Interviewer: What is the target, and where does the binder sit?

Designer: It is a DinB-like domain-containing protein from Mucilaginibacter. The site combines helical surfaces with loops, offering hydrophobic side chains and exposed backbone. All structures and outcomes here are computed predictions, plausible but untested.

Interviewer: The target sequence is: MIDNNKTLSEINKTFEEFILILSSFYDEQINKIPFEGSWTPGQVAQHIILSVSGFVDLMNGLEEETTRQPDAYVANIREAFLNFDIRMQSPDFVIPPVKNYNKEELLLTLDQLKTQLNQIIPVKDMTKTCTGFELPVFGHLTRTELANFIEVHTKRHLHQLKNIYNKITY

The starting binder, a 78-residue miniprotein, is: SEEAKKERIRVLVFALVLVALENNNDKRLTEESLKKLRKAMRERVEEHLAEYEELDEEEKEIVRELAIKFLDFILSFF

Modelled complex:
């Protein structure tokens, strides 16, 4: 059984590192395409904000009793997102638009989402299935599975953000 | 059972989509290259379904539809 306290600790570490790296870009770099084919740091941050916000809404929403192991899909979720040999990015038409994202607003929103996860995960029943939205293949996930999805997806984009940071020669 | 059927389909679709992603096509997807990836995915699905006698025609159609939905879903998180 997945240890939800450990998952929360990993979420906190991943978000803190993401926030630190994002804050290390100069303001003028946030909305600048750093090299051909790359997202901007603002787009990466906004992408995480949208996806995590959606999953937080699921975790706070409708639920039902779980009829399978509550962590049954965690391994599949990890396999899908933690394989960095899969180097594809979201198609151009699904990525957040290029616009003037404000670095301080992105940082504040990310910190607020981290705070919300720290209020949800220790309190709510992590074994319940959240029924607000059905995901392709995965169906309805438990809070345990949603928390792990957030962690590994954010970790994938932390890797992306670090690569952007390392490649900037500014 | 209905649940066993759903699990069989889920496992197959997950594997097919992950293999397609691991075969390393274009790093960045435009509308044109995504159409190519979806076409390649459909072809890969048909090749496996032709050899996969354990599924009936209804199950095979579900696999075809779900493979594209899952590909698009996974890509939307990349």
């Amino acid at each position: 059984m997945i240890d939800n306290n450990k998952t929360l600790s990993e979420i906190n570490k991943t978000f803190e590192e993401f926030i630190l790296i994002l804050s290390s870009f100069y303001d003028e770099q946030i909305n600048k395409i750093p090299f051909e084919g790359s997202w901007t740091p603002g787009q990466v941050a906004q992408h995480i904000i949208l996806s995590v916000s959606g999953f937080v809404d699921l975790m706070n929403g409708l639920e039902e009793e779980t009829t399978r192991q509550p962590d049954a899909y965690v391994a599949n979720i990890r396999e899908a997102f933690l394989n960095f040999d899969i180097r594809m990015q979201s198609p151009d038409f699904v990525i957040p638009p290029v616009k003037n994202y404000n670095k301080e607003e992105l940082l504040l929103t990310l910190d607020q989402l981290k705070t919300q996860l720290n209020q949800i995960i220790p309190v709510k029943d992590m074994t319940k299935t959240c029924t607000g939205f059905e995901l392709p293949v995965f169906g309805h996930l438990t809070r345990t599975e949603l928390a792990n999805f957030i962690e590994v997806h954010t970790k994938r984009h932390l890797h992306q953000l670090k690569n952007i940071y390392n490649k900037i020669t500014y | 059972s209905e649940e066993a059927k759903k699990e069989r389909i889920r496992v197959l679709v997950f594997a097919l989509v992950l293999v397609a992603l691991e075969n390393n096509n274009d790093k960045r997807l435009t509308e044109e290259s995504l159409k190519k990836l979806r076409k390649a995915m459909r072809e890969r699905v048909e090749e496996h379904l032709a050899e996969y006698e354990e599924l009936d025609e209804e199950e095979k159609e579900i696999v075809r539809e779900l493979a594209i939905k899952f590909l698009d879903f996974i890509l939307s998180f990349f």

Do Phe14His, Arg28Asn and Leu29Glu weaken the interaction?

Designer: Yes, the predicted weakening is large, with no reliable docking. Binder Phe14 lay against target Phe138, Arg28 paired with target Asp92, and Leu29 touched target Met88 and Pro91. Losing hydrophobic cover and a salt bridge together may be too much.

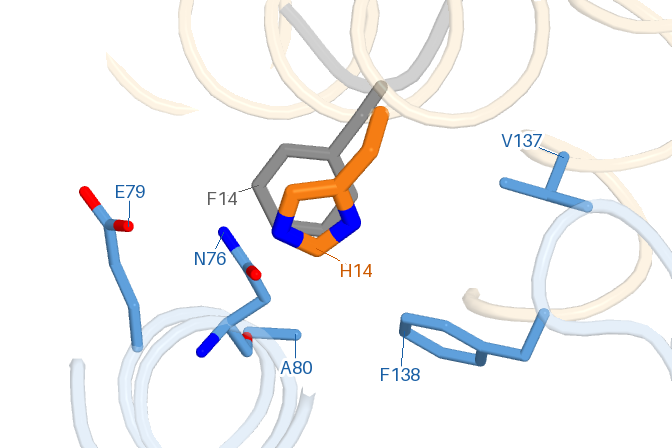
Phe14His near target Asn76, Glu79 and Phe138, with the old side chain gray, the new orange and target residues blue. In every panel, a dashed line is a polar contact in that particular model; the text follows the consensus of the predictions, so the two can differ.

Interviewer: With Arg10Tyr and Phe14Glu, is the complex more or less stable?

Designer: Much less stable, by prediction, and the binder's placement is uncertain. Binder Arg10 hydrogen-bonded to target Asn76, and Glu14 would bring negative charge beside target Glu79. Either change could be responsible.

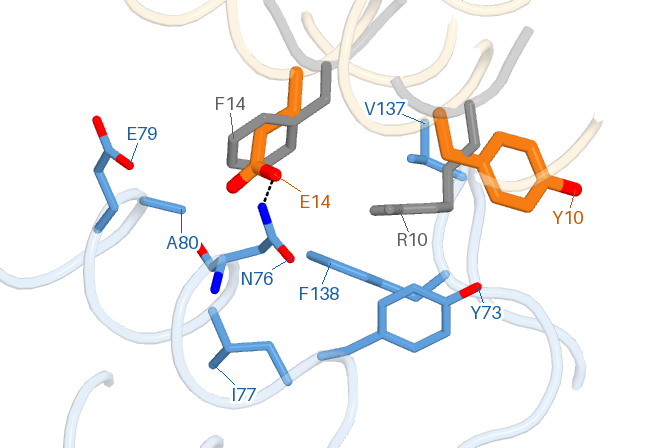
Arg10Tyr and Phe14Glu near target Tyr73, Asn76 and Glu79.

Interviewer: Are Leu18Tyr and Phe78Asp likely to strengthen binding?

Designer: No, they probably weaken it greatly, leaving no dependable pose. Binder Leu18 touched target Glu79 and Ala80. The binder's terminal Phe78 nestled among target Phe81, Ile86 and Met88, greasy company for an aspartate.

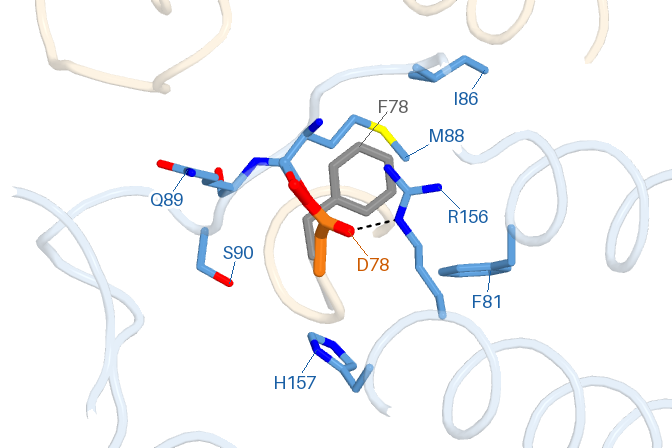
Phe78Asp near target Phe81, Ile86 and Met88.

Interviewer: Would Leu18Lys, Phe73Ile and Ile74Phe hurt the interaction?

Designer: Yes, likely badly, and no clear complex emerges. In the binder's third helix, Phe73 met target Leu135, Pro136, Phe138 and Phe149, while Ile74 met target Phe81. Swapping them may spoil the fit, though Lys18 also adds charge near target Ala80.

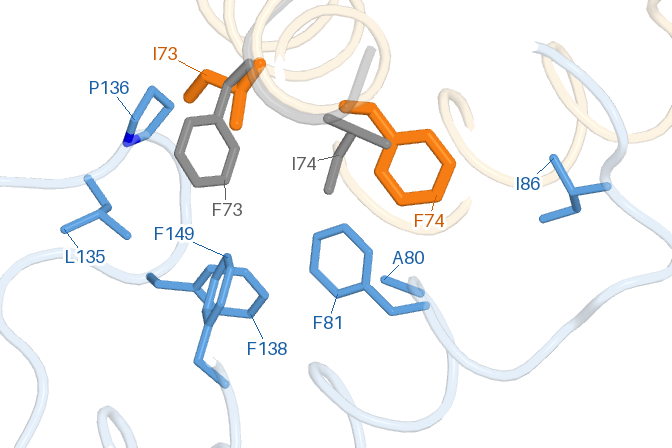
Phe73Ile and Ile74Phe, overlaid on the earlier pose, near target Phe81, Phe138 and Phe149.

Interviewer: Say what Leu18Pro, Lys69Tyr and Phe78Leu do.

Designer: They are predicted to loosen the interaction sharply, with no settled docking. Proline could distort the binder's first helix, Tyr69 alters a contact with target Pro136, and Leu78 offers target Phe81 less surface. Their effects cannot be separated.

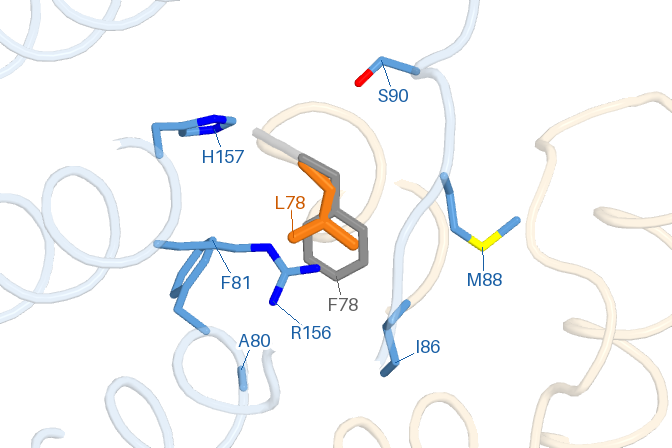
Phe78Leu near target Phe81, Ile86 and Met88.

Interviewer: Do Leu21Glu, Lys27Ala and Ser76Ala make the binder stick better?

Designer: Yes, predicted binding improves, making this the current lead. Binder Glu21 gives up leucine's contact with target Met88, keeps Ile86 and hydrogen-bonds to Asn83. Ala27 loses a backbone bond to target Gln89, while Ala76 keeps one to target Ser90. The binder repositions, bringing its Glu2 against target Arg68 and its Lys5 against target Tyr73.

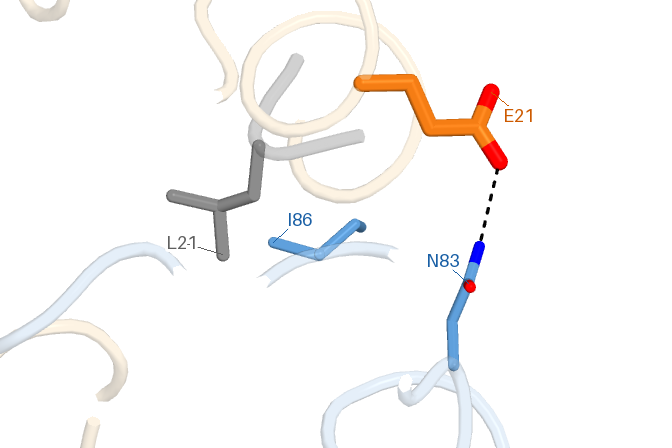
Leu21Glu near target Asn83 and Ile86, with the old binder overlaid on the new pose.

Interviewer: Do Leu16Phe and Ala27Lys weaken that lead's interaction?

Designer: No, it is predicted to tighten, so both carry forward into a new current lead. Binder Phe16 only grazes target Ala80, which leucine contacted more fully. Restored Lys27 rests against target Gly37 and regains the backbone bond to Gln89, which binder Leu29 now also bonds to. A better-seated loop may explain the gain.

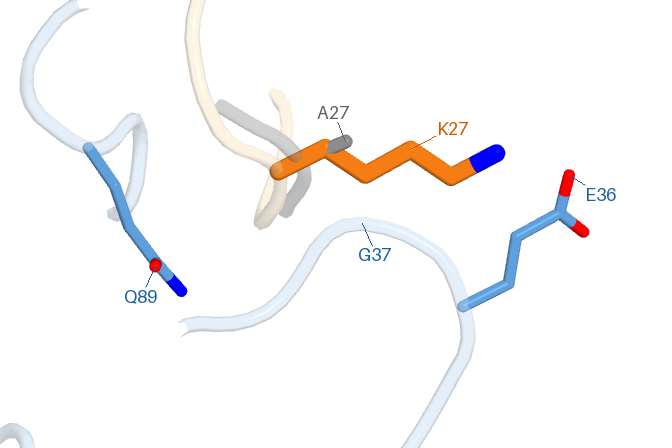
Ala27Lys near target Glu36, Gly37 and Gln89.

Interviewer: How stable is the complex with Val19Glu, Glu31Lys and Phe77Met?

Designer: Far less stable in the model, without a trustworthy pose. Binder Val19 and Glu31 had little target contact, but Phe77 filled a pocket of target Ser51, Phe55, Phe81, Phe149 and His153. Losing that ring is the natural suspect.

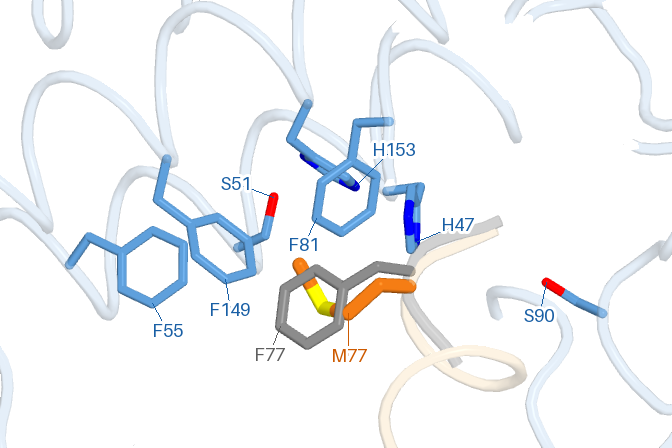
Phe77Met near target Phe55, Phe81, Phe149 and His153.

Interviewer: Are Lys6Arg and Glu21Leu likely to strengthen binding?

Designer: No, they probably weaken it considerably. Binder Leu21 regains target Met88 but cannot hydrogen-bond to Asn83. The binder shifts, and its positions 2, 5 and 6 all lose touch with target Tyr73.

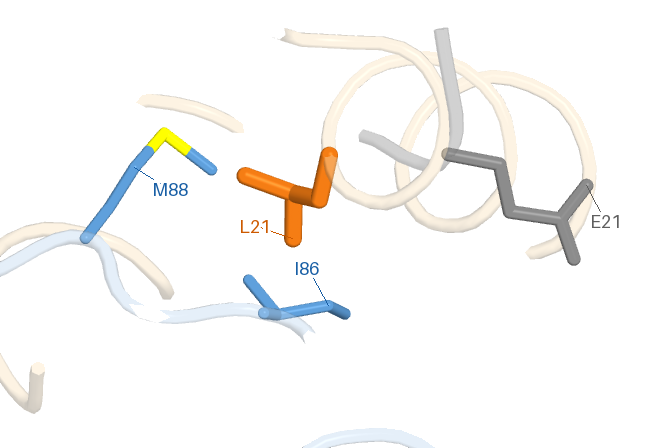
Glu21Leu near target Ile86 and Met88, with the old binder overlaid on the new pose.

Interviewer: Would Val13Thr, Glu21Leu and Asn25Thr hurt?

Designer: Yes, the expected loss is large. Binder residue 13 moves from target Asn76 and Glu79 to Val137, and Thr25 lacks asparagine's backbone bond to target Met88. The bond to target Asn83 disappears again as the binder slides.

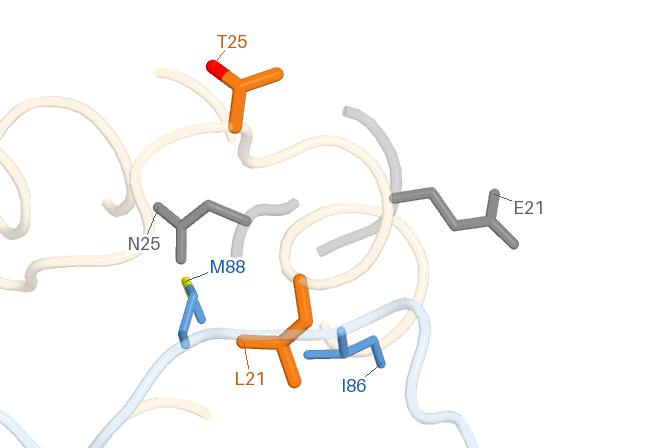
Glu21Leu and Asn25Thr near target Ile86 and Met88, with the old binder overlaid on the new pose.

Interviewer: What do Val13Thr, Glu21Leu and Leu66Asn do?

Designer: They loosen the modelled interaction greatly. Binder Asn66 only brushes target Val137, which leucine covered. Thr13 and Leu21 behave as before, and the start of the first helix again leaves target Arg68 and Tyr73.

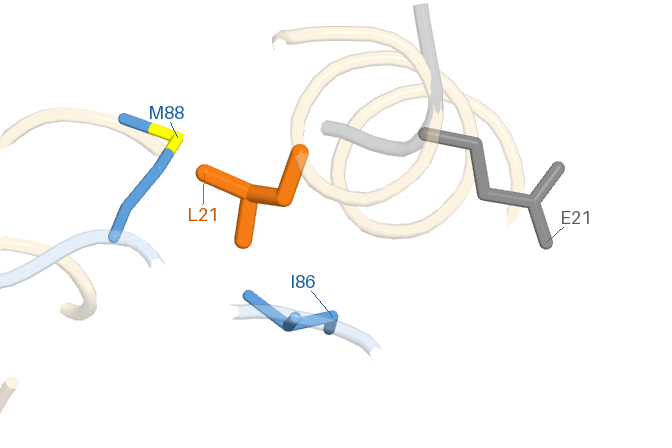
Glu21Leu near target Ile86 and Met88, with the old binder overlaid on the new pose.

Interviewer: Does the binder stick better with just Glu21Leu and Asn25Thr?

Designer: No, predicted binding is much worse. The bonds to target Asn83 and Met88 go, along with binder Glu2 and Lys5 contacts. Leu21 is common to these losses, suggesting that glutamate's polar bond helps position the whole helix.

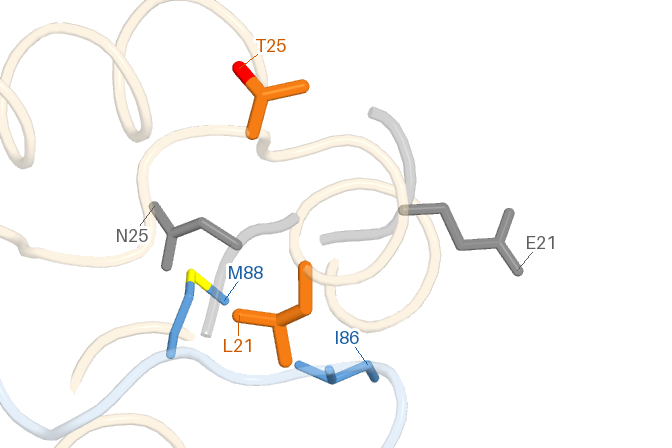
Glu21Leu and Asn25Thr near target Ile86 and Met88, with the old binder overlaid on the new pose.

Interviewer: Do Asn24Pro and Asn25Thr weaken the interaction?

Designer: No, it is essentially unaffected in the prediction, and the current lead stays. Binder Pro24 loses asparagine's bonds to the backbone of target Asp85 and Arg87 but leans on Arg87. Thr25 bonds to that residue's backbone instead of Met88's, apparently compensating.

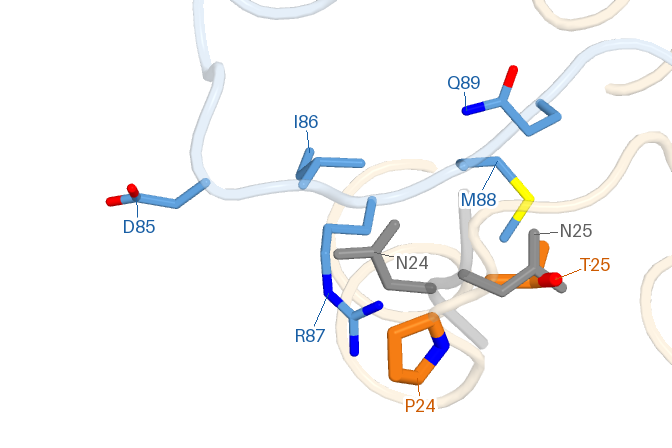
Asn24Pro and Asn25Thr near target Asp85, Arg87 and Met88.

Interviewer: Is the complex more or less stable with Lys6Arg, Asn24Pro and Asn25Thr?

Designer: About as stable as the current lead, by prediction. The loop rearranges similarly, and binder Arg6 keeps target Tyr73 while reaching Ala72. Its tolerance here further implicates Leu21 in their earlier pairing.

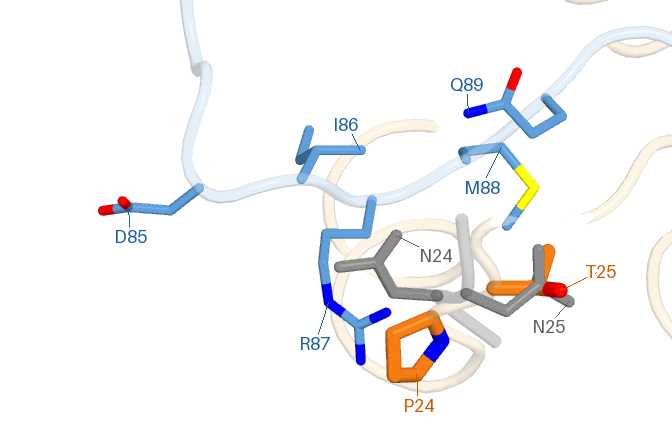
Asn24Pro and Asn25Thr near target Ile86, Arg87 and Met88.

Interviewer: Are Phe16Leu and Phe77Met likely to strengthen binding?

Designer: No, they probably weaken it severely, and docking becomes unreliable. Binder Leu16 was compatible with an earlier lead, so suspicion falls on Met77, whose flexible chain may fill the target's aromatic pocket poorly.

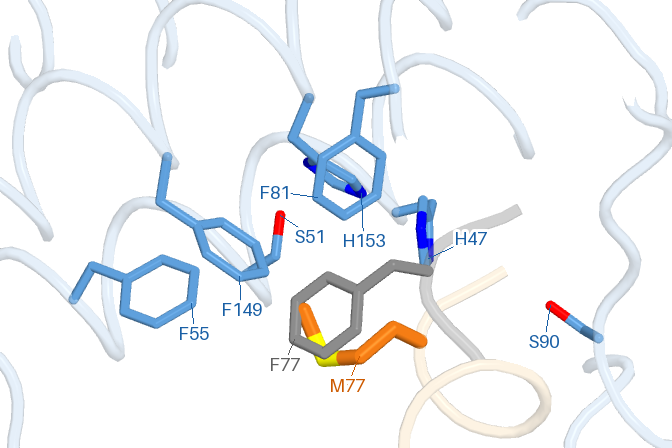
Phe77Met near target Phe55, Phe81, Phe149 and His153.

Interviewer: Would Ala20Gln, Arg28Ser and Glu31Phe hurt?

Designer: Yes, likely a great deal, with no credible pose. Binder Arg28 spanned target Gly37, Ser38, Trp39, Gln89 and Asp92, too wide a reach for serine. Gln20 might also crowd target Ile86, whereas Glu31 hardly met the target.

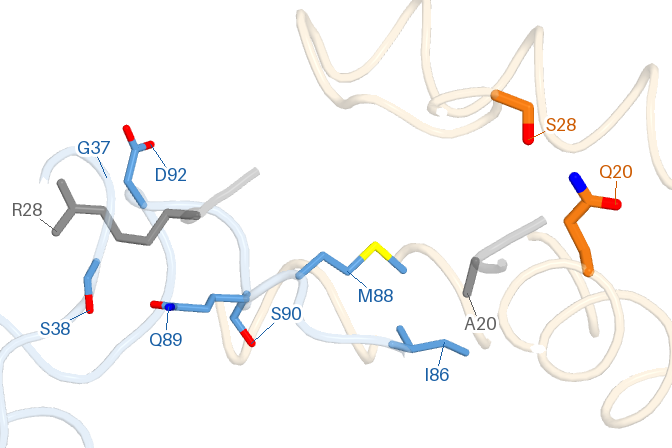
Arg28Ser and Ala20Gln, overlaid on the earlier pose, near target Ser38, Ile86 and Asp92.

Interviewer: Say what Lys69Glu and Phe77Tyr do.

Designer: They are predicted to loosen the interaction drastically, leaving the placement unresolved. Tyrosine at binder position 77 keeps the ring, but its hydroxyl may not fit the largely nonpolar pocket. Glu69 also reverses a charge beside target Pro136.

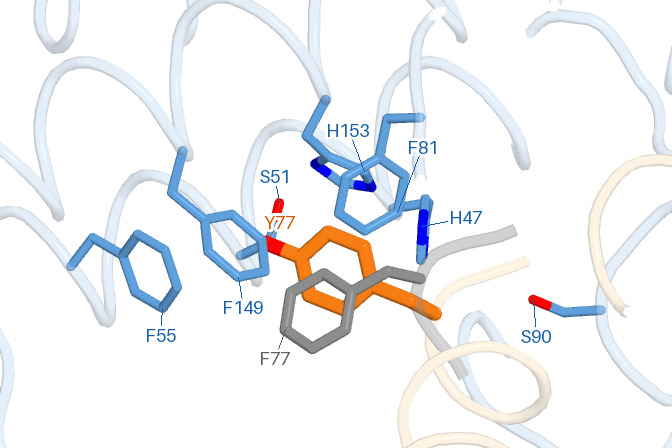
Phe77Tyr, overlaid on the earlier pose, near target Ser51, Phe55 and Phe149.

Interviewer: Do Ile9Arg and Lys69Glu make the binder stick better?

Designer: No, predicted binding is much worse. Binder Ile9 lay against target Tyr73, Asn76 and Phe138. Arg9 adds hydrogen bonds to the first two, but binder Glu2 and Lys5 lose contacts, perhaps displaced by its length. Glu69 still touches target Pro136, so it need not prevent docking, which casts more suspicion on Tyr77 earlier.

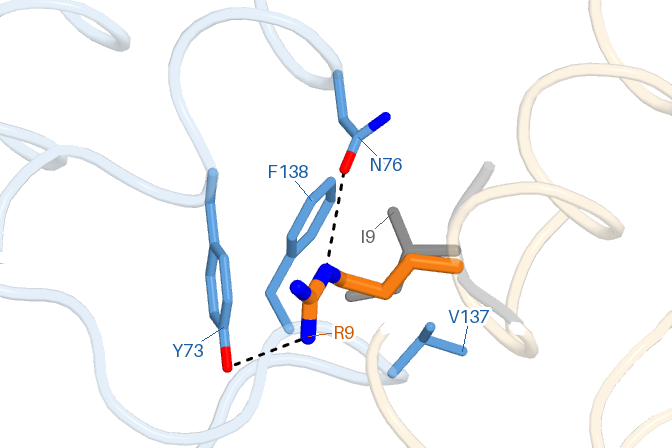
Ile9Arg near target Tyr73, Asn76 and Phe138.

Interviewer: Which design is best overall?

Designer: The one carrying Leu16Phe, Leu21Glu and Ser76Ala, with Lys27 restored. It has a confidently modelled interface and is predicted to bind far better than the start.

Its sequence is: SEEAKKERIRVLVFAFVLVAEENNNDKRLTEESLKKLRKAMRERVEEHLAEYEELDEEEKEIVRELAIKFLDFILAFF

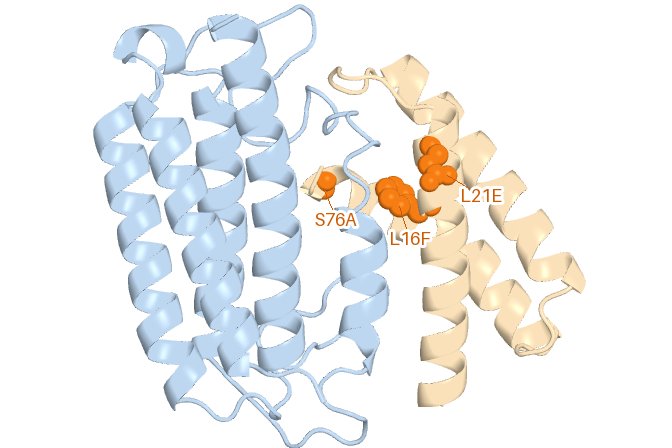
The final complex, with the target pale blue, the binder pale orange and side chains differing from the start as orange spheres.

Interviewer: What does this target want from a binder?

Designer: The predictions favor a hydrophobic anchor: binder Phe77 in the pocket, its backbone bonded to target His47, His153 and His157, flanked by binder Phe73, Ile74 and Phe78. They favor Glu21 reaching target Asn83, nonpolar Ile9 with Glu2 and Lys5 around target Tyr73, and a loop where Lys27 and Leu29 bond to target Gln89 while the long Arg28 reaches target Trp39. Binder positions 6, 24 and 25 tolerate some change.

They disfavor leucine at 21, methionine or tyrosine at 77, and charged or smaller replacements in the anchor. Every design combined mutations, so these individual preferences remain inferences.